# Design review: a minibinder against the fructose-specific PTS IIA component

The binder covers a mostly helical surface of the fructose-specific IIA component of the Lactobacillales phosphotransferase system (PTS), along with neighboring loops and a little of its strand structure. Methionines and leucines form a hydrophobic patch there, beside a polar cluster of histidines and charged side chains.

Target sequence: MIDKNLIRVDVDMPLKKDVFAYLAGLVVENGYADDTDQVYKSLLSREEEGTTGMMDGFAIPHAKSQAVIKPGITVLKLKNGVEWESMDGKLIDSVIALFIPETEVGSTHLTYLSKIARILMKNDFKNYFKEAHEIEEIETVFNKYLEL

Starting binder, 70 residues: GKKELTKEEKLAEKLRKLIIIDAVQDIKKAGLDNKEETKDIIKMAKILSKIFGVPAKDLEKEILEKVENQ

Predicted structure:
């Protein structure tokens, strides 16, 4: 179940690192984490292992961190595309981010990523997501596709 | 046929490789508890096999090989 308090639209950030800072602030502000700097550094560290920019304007940044209190999925619709060294060279405007506590069993991280990967492979999910412009629409799309 | 991947196949390959990066990181970080990591890898490989259409044992092998070579 997606938390609509972690969904934001019309987010305007110039660089990937600014998106990471925004995400870190968002999860701390909503009680999913307790240290903005630690979350931010974890996102950067994971991205250095290999880009999380996919195709069609989607990116799935993610972090496992001691600062994360409970698992969270954030969703951003970016107002302007952001360079992310994505697979197809396109700018990113659709961000689905995952945050996992360091204390979670190792498979939890991969289970959440697999669920996100499954919906990103569905053309109807991607089309509905791209057509959604309001938080409630995005919440509805995720509740339909992530409920397993 | 052709060697060229479709758009959907490229996305699936990228997603699979991305998740394998995280699996490798988890193994390296928790390397002292191989039994727990092996259980997680088997579970993940089964899930990934259903999503990507690759045999689960091949995914287990791919993850282990990357741990040894990275």
């Amino acid at each position: 179940m997606i938390d609509k308090n972690l969904i934001r639209v019309d987010v305007d950030m110039p660089l990937k690192k600014d998106v990471f800072a925004y995400l870190a602030g968002l999860v701390v502000e909503n009680g999913y984490a307790d240290d903005t700097d630690q979350v931010y550094k974890s996102l950067l560290s994971r991205e250095e292992e290999g880009t999380t920019g996919m195709m069609d304007g989607f990116a799935i940044p993610h972090a496992k961190s001691q600062a994360v209190i409970k698992p969270g999925i954030t969703v951003l619709k970016l107002k302007n595309g952001v360079e992310w060294e994505s697979m197809d060279g396109k700018l990113i405007d659709s961000v689905i981010a995952l945050f996992i506590p360091e204390t979670e069993v190792g498979s939890t991280h991969l289970t959440y990523l697999s669920k996100i990967a499954r919906i990103l492979m569905k053309n109807d999910f991607k089309n509905y997501f791209k057509e959604a412009h309001e938080i409630e629409e995005i919440e509805t799309v995720f509740n339909k596709y992530l409920e397993l | 046929g052709k060697k060229e991947l479709t758009k959907e196949e490229k996305l699936a390959e990228k997603l699979r490789k991305l998740i394998i990066i995280d699996a490798v990181q988890d193994i390296k970080k928790a390397g002292l508890d191989n039994k727990e990591e092996t259980k997680d890898i088997i579970k993940m490989a089964k899930i990934l096999s259903k999503i990507f259409g690759v045999p689960a044992k091949d995914l287990e092998k791919e993850i282990l090989e990357k741990v040894e070579n990275q």

Binder helix 1 makes most of the starting contacts: L11, L15 and L18 lie against the region around target M54 and M55, while D22 pairs with target R46. Helix 2 touches target L110, S114 and M121.

All structures here are predicted, and every change in binding is a computational model's assessment of them rather than a measurement. Each design is compared with the baseline, the best design up to that point. Residues belong to the binder unless marked as the target's.

## D40L

With D40L, predicted binding is much stronger. The aspartate in helix 2 has no stable partner, whereas leucine rests against target G106. K43 also gains a contact with target S107, and L48 with target L110, suggesting that a nonpolar residue here helps the helix settle onto the surface. This design becomes the baseline.

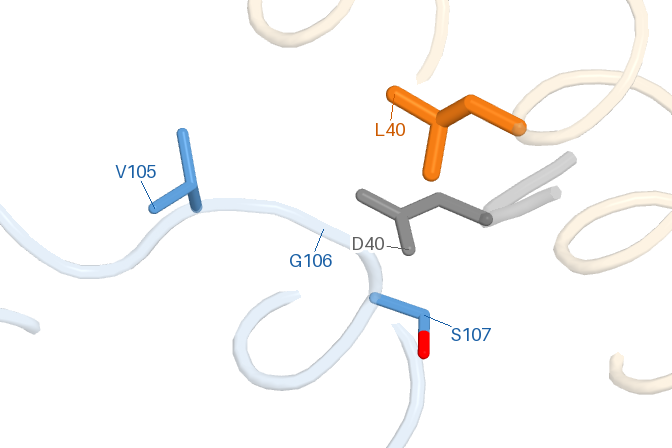
D40L, with the old side chain in gray, the new one in orange, and target V105, G106 and S107 in blue. The close-ups each come from a single predicted structure, whose polar contacts are dashed; a bond that most other predictions lack is treated as absent in the text.

## I21D+K29Y

The pair I21D+K29Y is predicted to be damaging and is dropped. Position 21 stops packing against target R46 and E49, position 29 loses its salt bridge to target E102, and L18 loses its backbone hydrogen bond to target R46. An aspartate may be unwelcome near the acidic target E49, but this design cannot separate the two mutations.

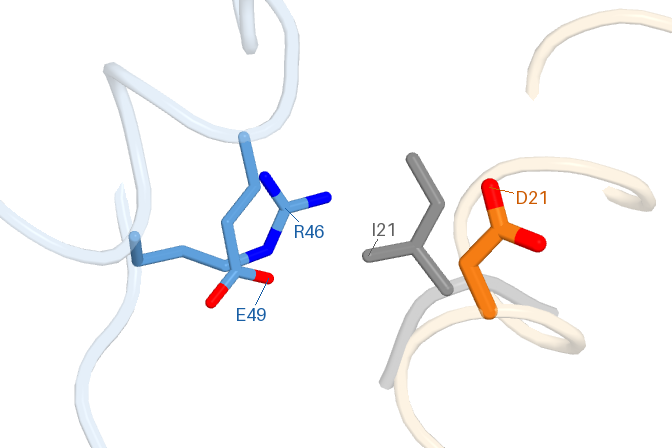
I21D beside target R46 and E49.

## L18M

L18M leaves predicted binding about the same. Methionine keeps the backbone hydrogen bond to target R46 and the packing against target T52, M54 and H62, losing only target I60. One medium-sized hydrophobic side chain apparently substitutes for the other. The baseline keeps L18.

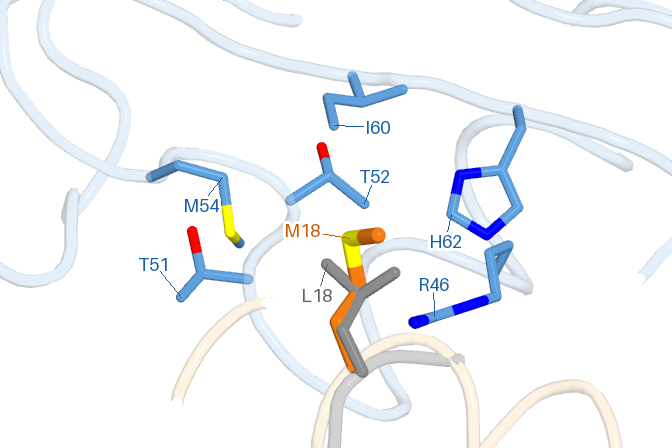
L18M among target R46, T52, M54, I60 and H62.

## L11V

Predicted binding is much weaker with L11V. Leucine spans target M55 and M121, while valine reaches only the former, and K7 loses its own contact with target M55. The shorter, beta-branched side chain probably cannot bridge the two methionines, and it is also less suited to a helix. L11 stays.

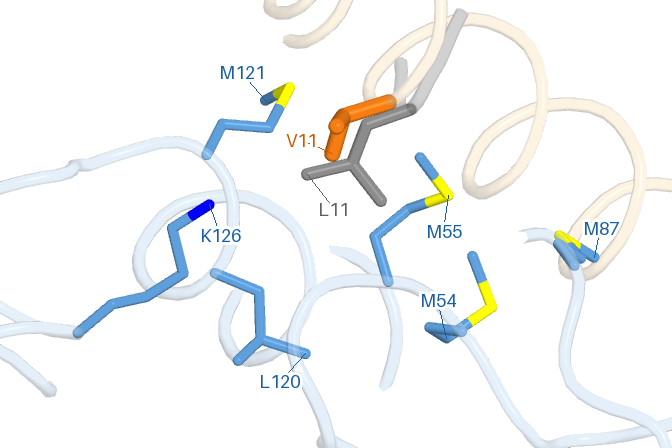
L11V near target M54, M55 and M121.

## D26Y

D26Y is predicted to be severely damaging. The baseline aspartate forms a salt bridge with target K64 and a hydrogen bond with target H109. Replacing a small anion with a bulky ring plausibly disrupts this arrangement, though the tyrosine's placement is too uncertain to describe its contacts. D26 is retained.

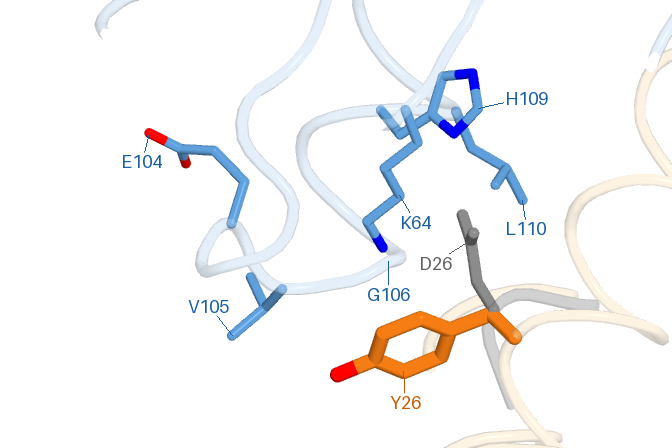
D26Y with target K64, H109 and L110.

## L15W

L15W makes predicted binding much weaker. Tryptophan retains leucine's contacts with target M54, A117, L120 and M121 and adds target I60. However, K7 loses both target M55 and its salt bridge to target D56, and L18 loses target T52. The large ring may fit only by displacing its neighbors, so leucine remains.

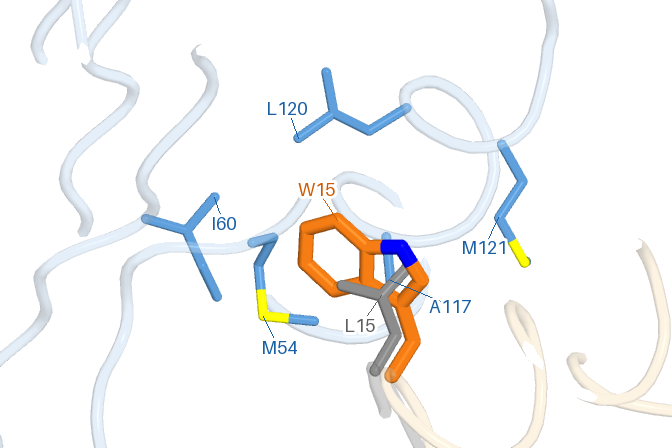
L15W among target M54, I60, A117, L120 and M121.

## L11M

With L11M, predicted binding is weaker. Methionine still touches target M55 but trades target M121 for M54. As with valine, the link between target M55 and M121 is gone, which suggests that hydrophobicity alone is insufficient here. The baseline is unchanged.

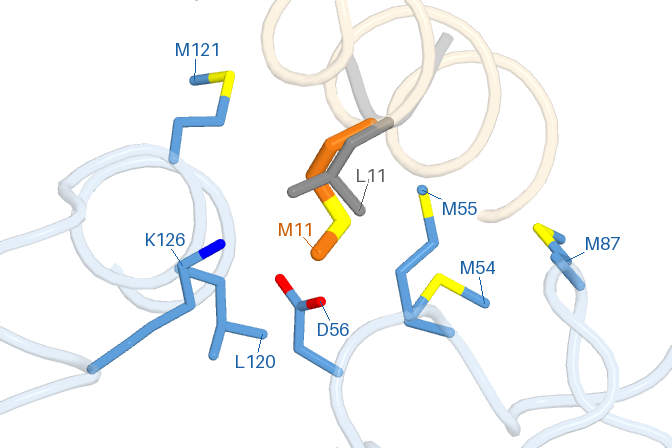
L11M near target M54, M55 and M121.

## I51L

I51L is predicted to be advantageous. Isoleucine contacts only target S114, while leucine also reaches target R118 and M121. Moving the branch away from the backbone may suit both helix 2 and the surface opposite, at least with the present neighbors. The baseline is now D40L+I51L.

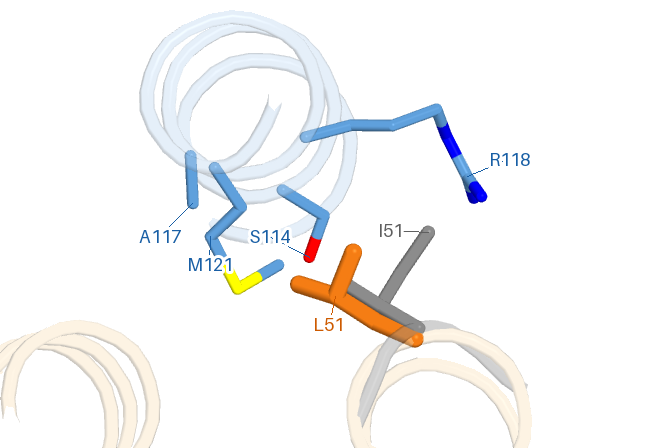
I51L facing target S114, A117, R118 and M121.

## L18M revisited

On this baseline, L18M is again predicted to be tolerated. Position 18 loses target I60 as before and keeps its other partners, while L15 loses target L120. Neither contact seems decisive, and the mutation is not carried forward.

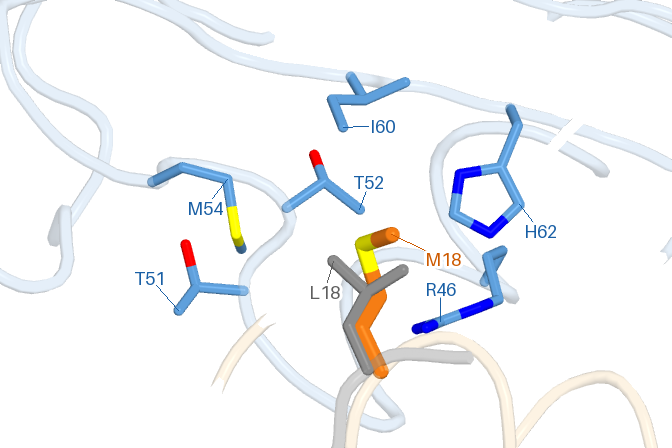
L18M with target R46, T52, M54, I60 and H62.

## E8H+K14W

Predicted binding hardly changes with E8H+K14W. Position 8 exchanges a hydrogen bond to target N123 for packing against target M121. Lysine 14 touches only target M87, whereas tryptophan also covers the target loop from T51 to M54. Meanwhile L15 and L18 both lose target M54, so gains and losses may cancel. Neither mutation is kept.

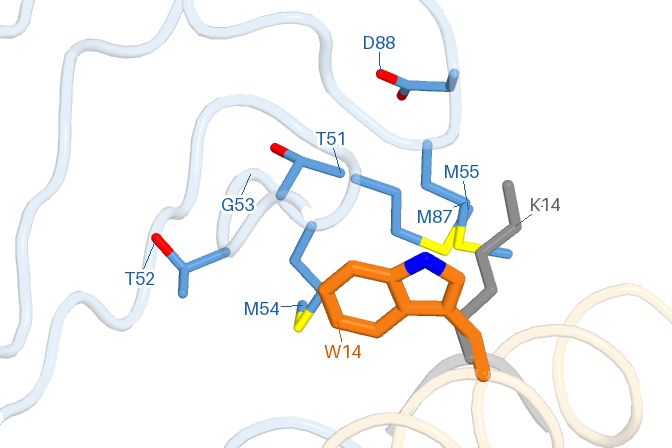
K14W beside target T51, T52, G53, M54 and M87.

## K14R

K14R is predicted to be neutral. Arginine preserves the positive charge and the contact with target M87 and adds target M54, while L15 loses target L120. The position appears to accept different long side chains. K14 stays.

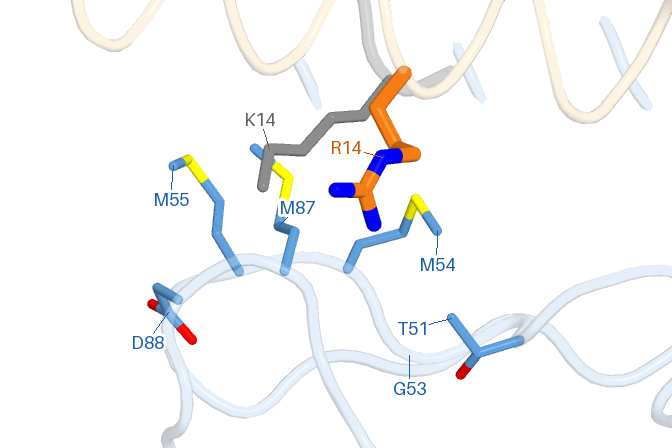
K14R near target M54, M87 and D88.

## I47L+L51V

Together, I47L+L51V leave predicted binding essentially level. Position 47 goes from grazing the surface to packing against target L110, which L48 stops contacting. Valine 51 only brushes target S114, R118 and M121. Either the gain at 47 offsets that retreat, or those contacts matter less than I51L suggests. The baseline keeps I47 and L51.

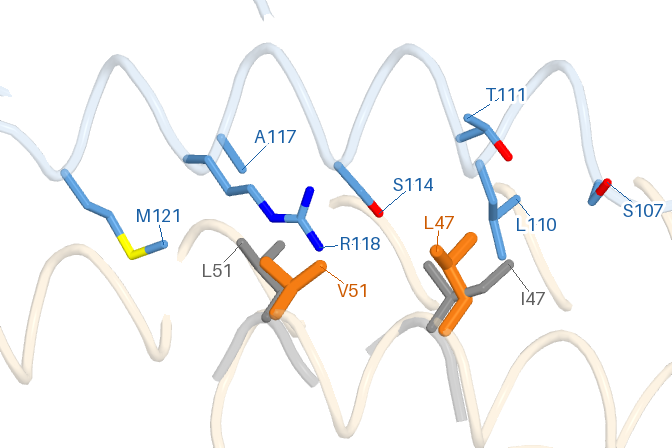
I47L+L51V opposite target L110, S114, R118 and M121.

## L48P

L48P weakens predicted binding and is set aside. Proline loses leucine's contact with target L110, and contacts shift on helix 1 too, including loss of the L18 backbone hydrogen bond to target R46. Because the previous design loses the same L48 contact at no net cost, distortion of helix 2 by proline is the likelier cause.

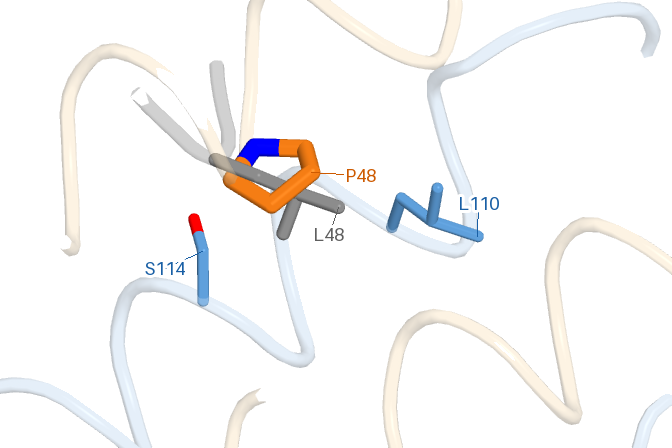
L48P with target L110 and S114.

## I21V

I21V is predicted to be tolerated, with no clear gain. The shorter valine holds target R46 but no longer reaches target E49, implying that nonpolar contact with this glutamate contributes little. The baseline is unchanged.

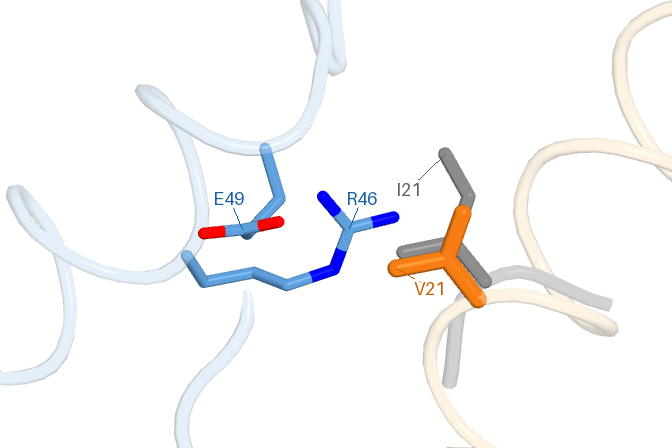
I21V beside target R46 and E49.

## K29H

Predicted binding is about the same with K29H. The salt bridge to target E102 disappears, and histidine finds no lasting partner. That ion pair therefore seems dispensable, as salt bridges at an interface's edge often are. K29 stays.

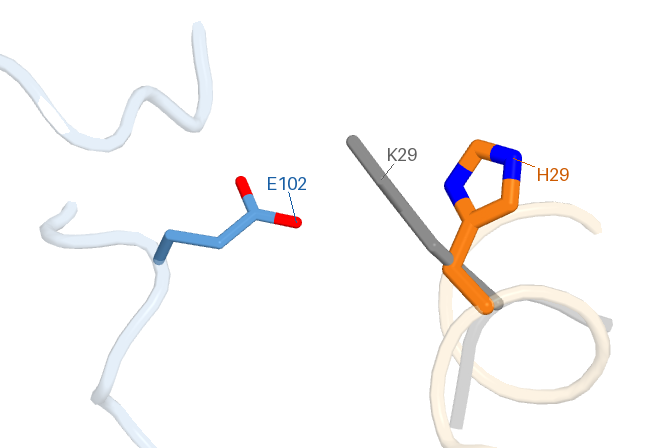
K29H and target E102.

## I19M+I21H

I19M+I21H gives stronger predicted binding. Methionine 19 keeps target L110 and L113 and extends to target S114. Histidine 21 gives up packing against target R46 but forms a hydrogen bond to target E49. The gain comes even though L18 loses target T52 and its backbone bond to target R46. Longer reach and a polar partner for the glutamate are both plausible causes, but neither mutation is tested alone. Both join the baseline.

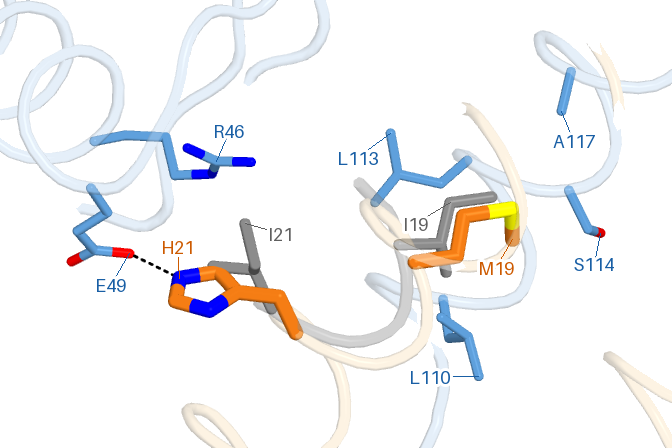
I19M+I21H with target R46, E49, L110, L113 and S114.

## D22H

D22H is predicted to be damaging. Histidine hydrogen-bonds to target R46 and H62, retains packing against target H109 and L113, and removes a like-charge pairing with target E49. It sacrifices the salt bridge to target R46, however, which probably outweighs that relief. Farther away, E8, L11 and L15 lose target N123, M55 and M54, respectively. D22 is retained.

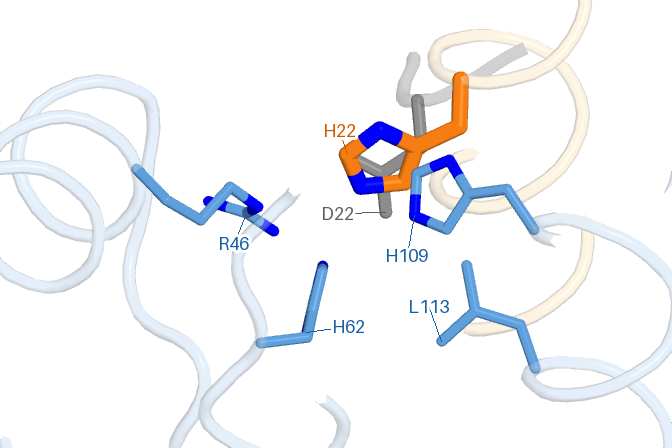
D22H among target R46, H62, H109 and L113.

## L11Y+A23G

With L11Y+A23G, predicted binding is weaker. Tyrosine touches target M54, M55, D56, L120 and K126 and hydrogen-bonds to the target M55 backbone, yet it misses target M121, like the other replacements for L11. Glycine 23 nearly loses alanine's contact with target L110 and may loosen the helix. Either mutation could be responsible, and neither is kept.

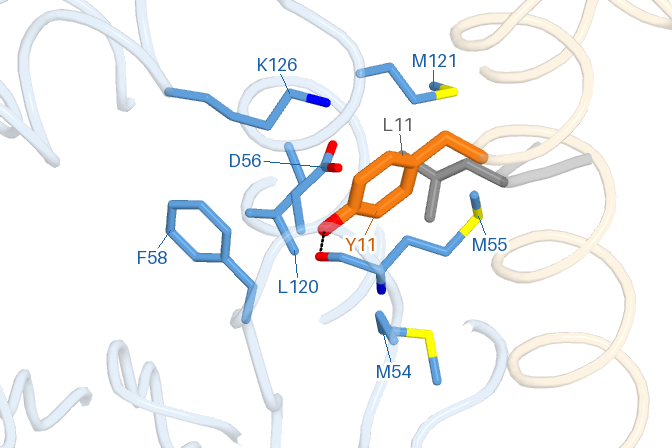
L11Y near target M54, M55, D56, L120, M121 and K126.

## Final design: I19M+I21H+D40L+I51L

The best design overall is I19M+I21H+D40L+I51L. Its predicted binding is much stronger than that of the starting binder, and its interface is modelled with confidence.

Final sequence: GKKELTKEEKLAEKLRKLMIHDAVQDIKKAGLDNKEETKLIIKMAKILSKLFGVPAKDLEKEILEKVENQ

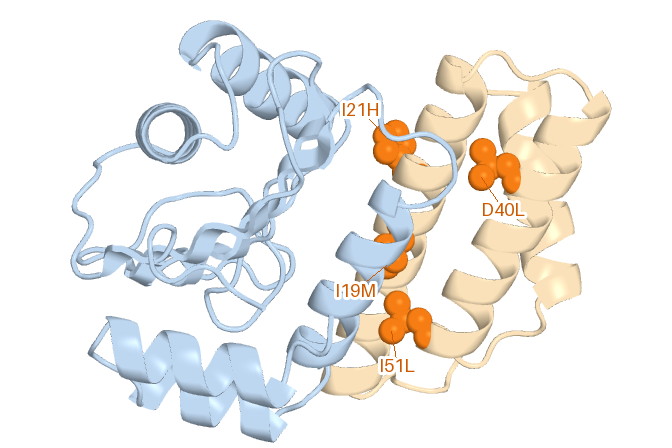
The final complex, with the target in pale blue, the binder in pale orange, and side chains that differ from the start as orange spheres.

## What this target wants from a binder

On helix 1, the predictions favor medium-sized hydrophobic side chains against the target's methionine patch: leucine at 11 to span target M55 and M121, leucine at 15, and leucine or methionine at 18. At the polar cluster they favor aspartates at 22 and 26, facing target R46, H62 and H109. M19 and H21 are favored as a pair, while positions 14 and 29 appear more permissive.

On helix 2, the predictions favor leucine at 40, against target G106 and S107, and at 51, against target S114, R118 and M121, with nonpolar residues between them covering target L110.

They argue against replacing L11, putting tryptophan at 15 or proline at 48, and exchanging D22 or D26 for a ring. Aspartate at 21 and glycine at 23 are also suspect, though each is seen only alongside another mutation. Extra contacts alone do not ensure stronger predicted binding, particularly when a larger side chain costs its neighbors theirs.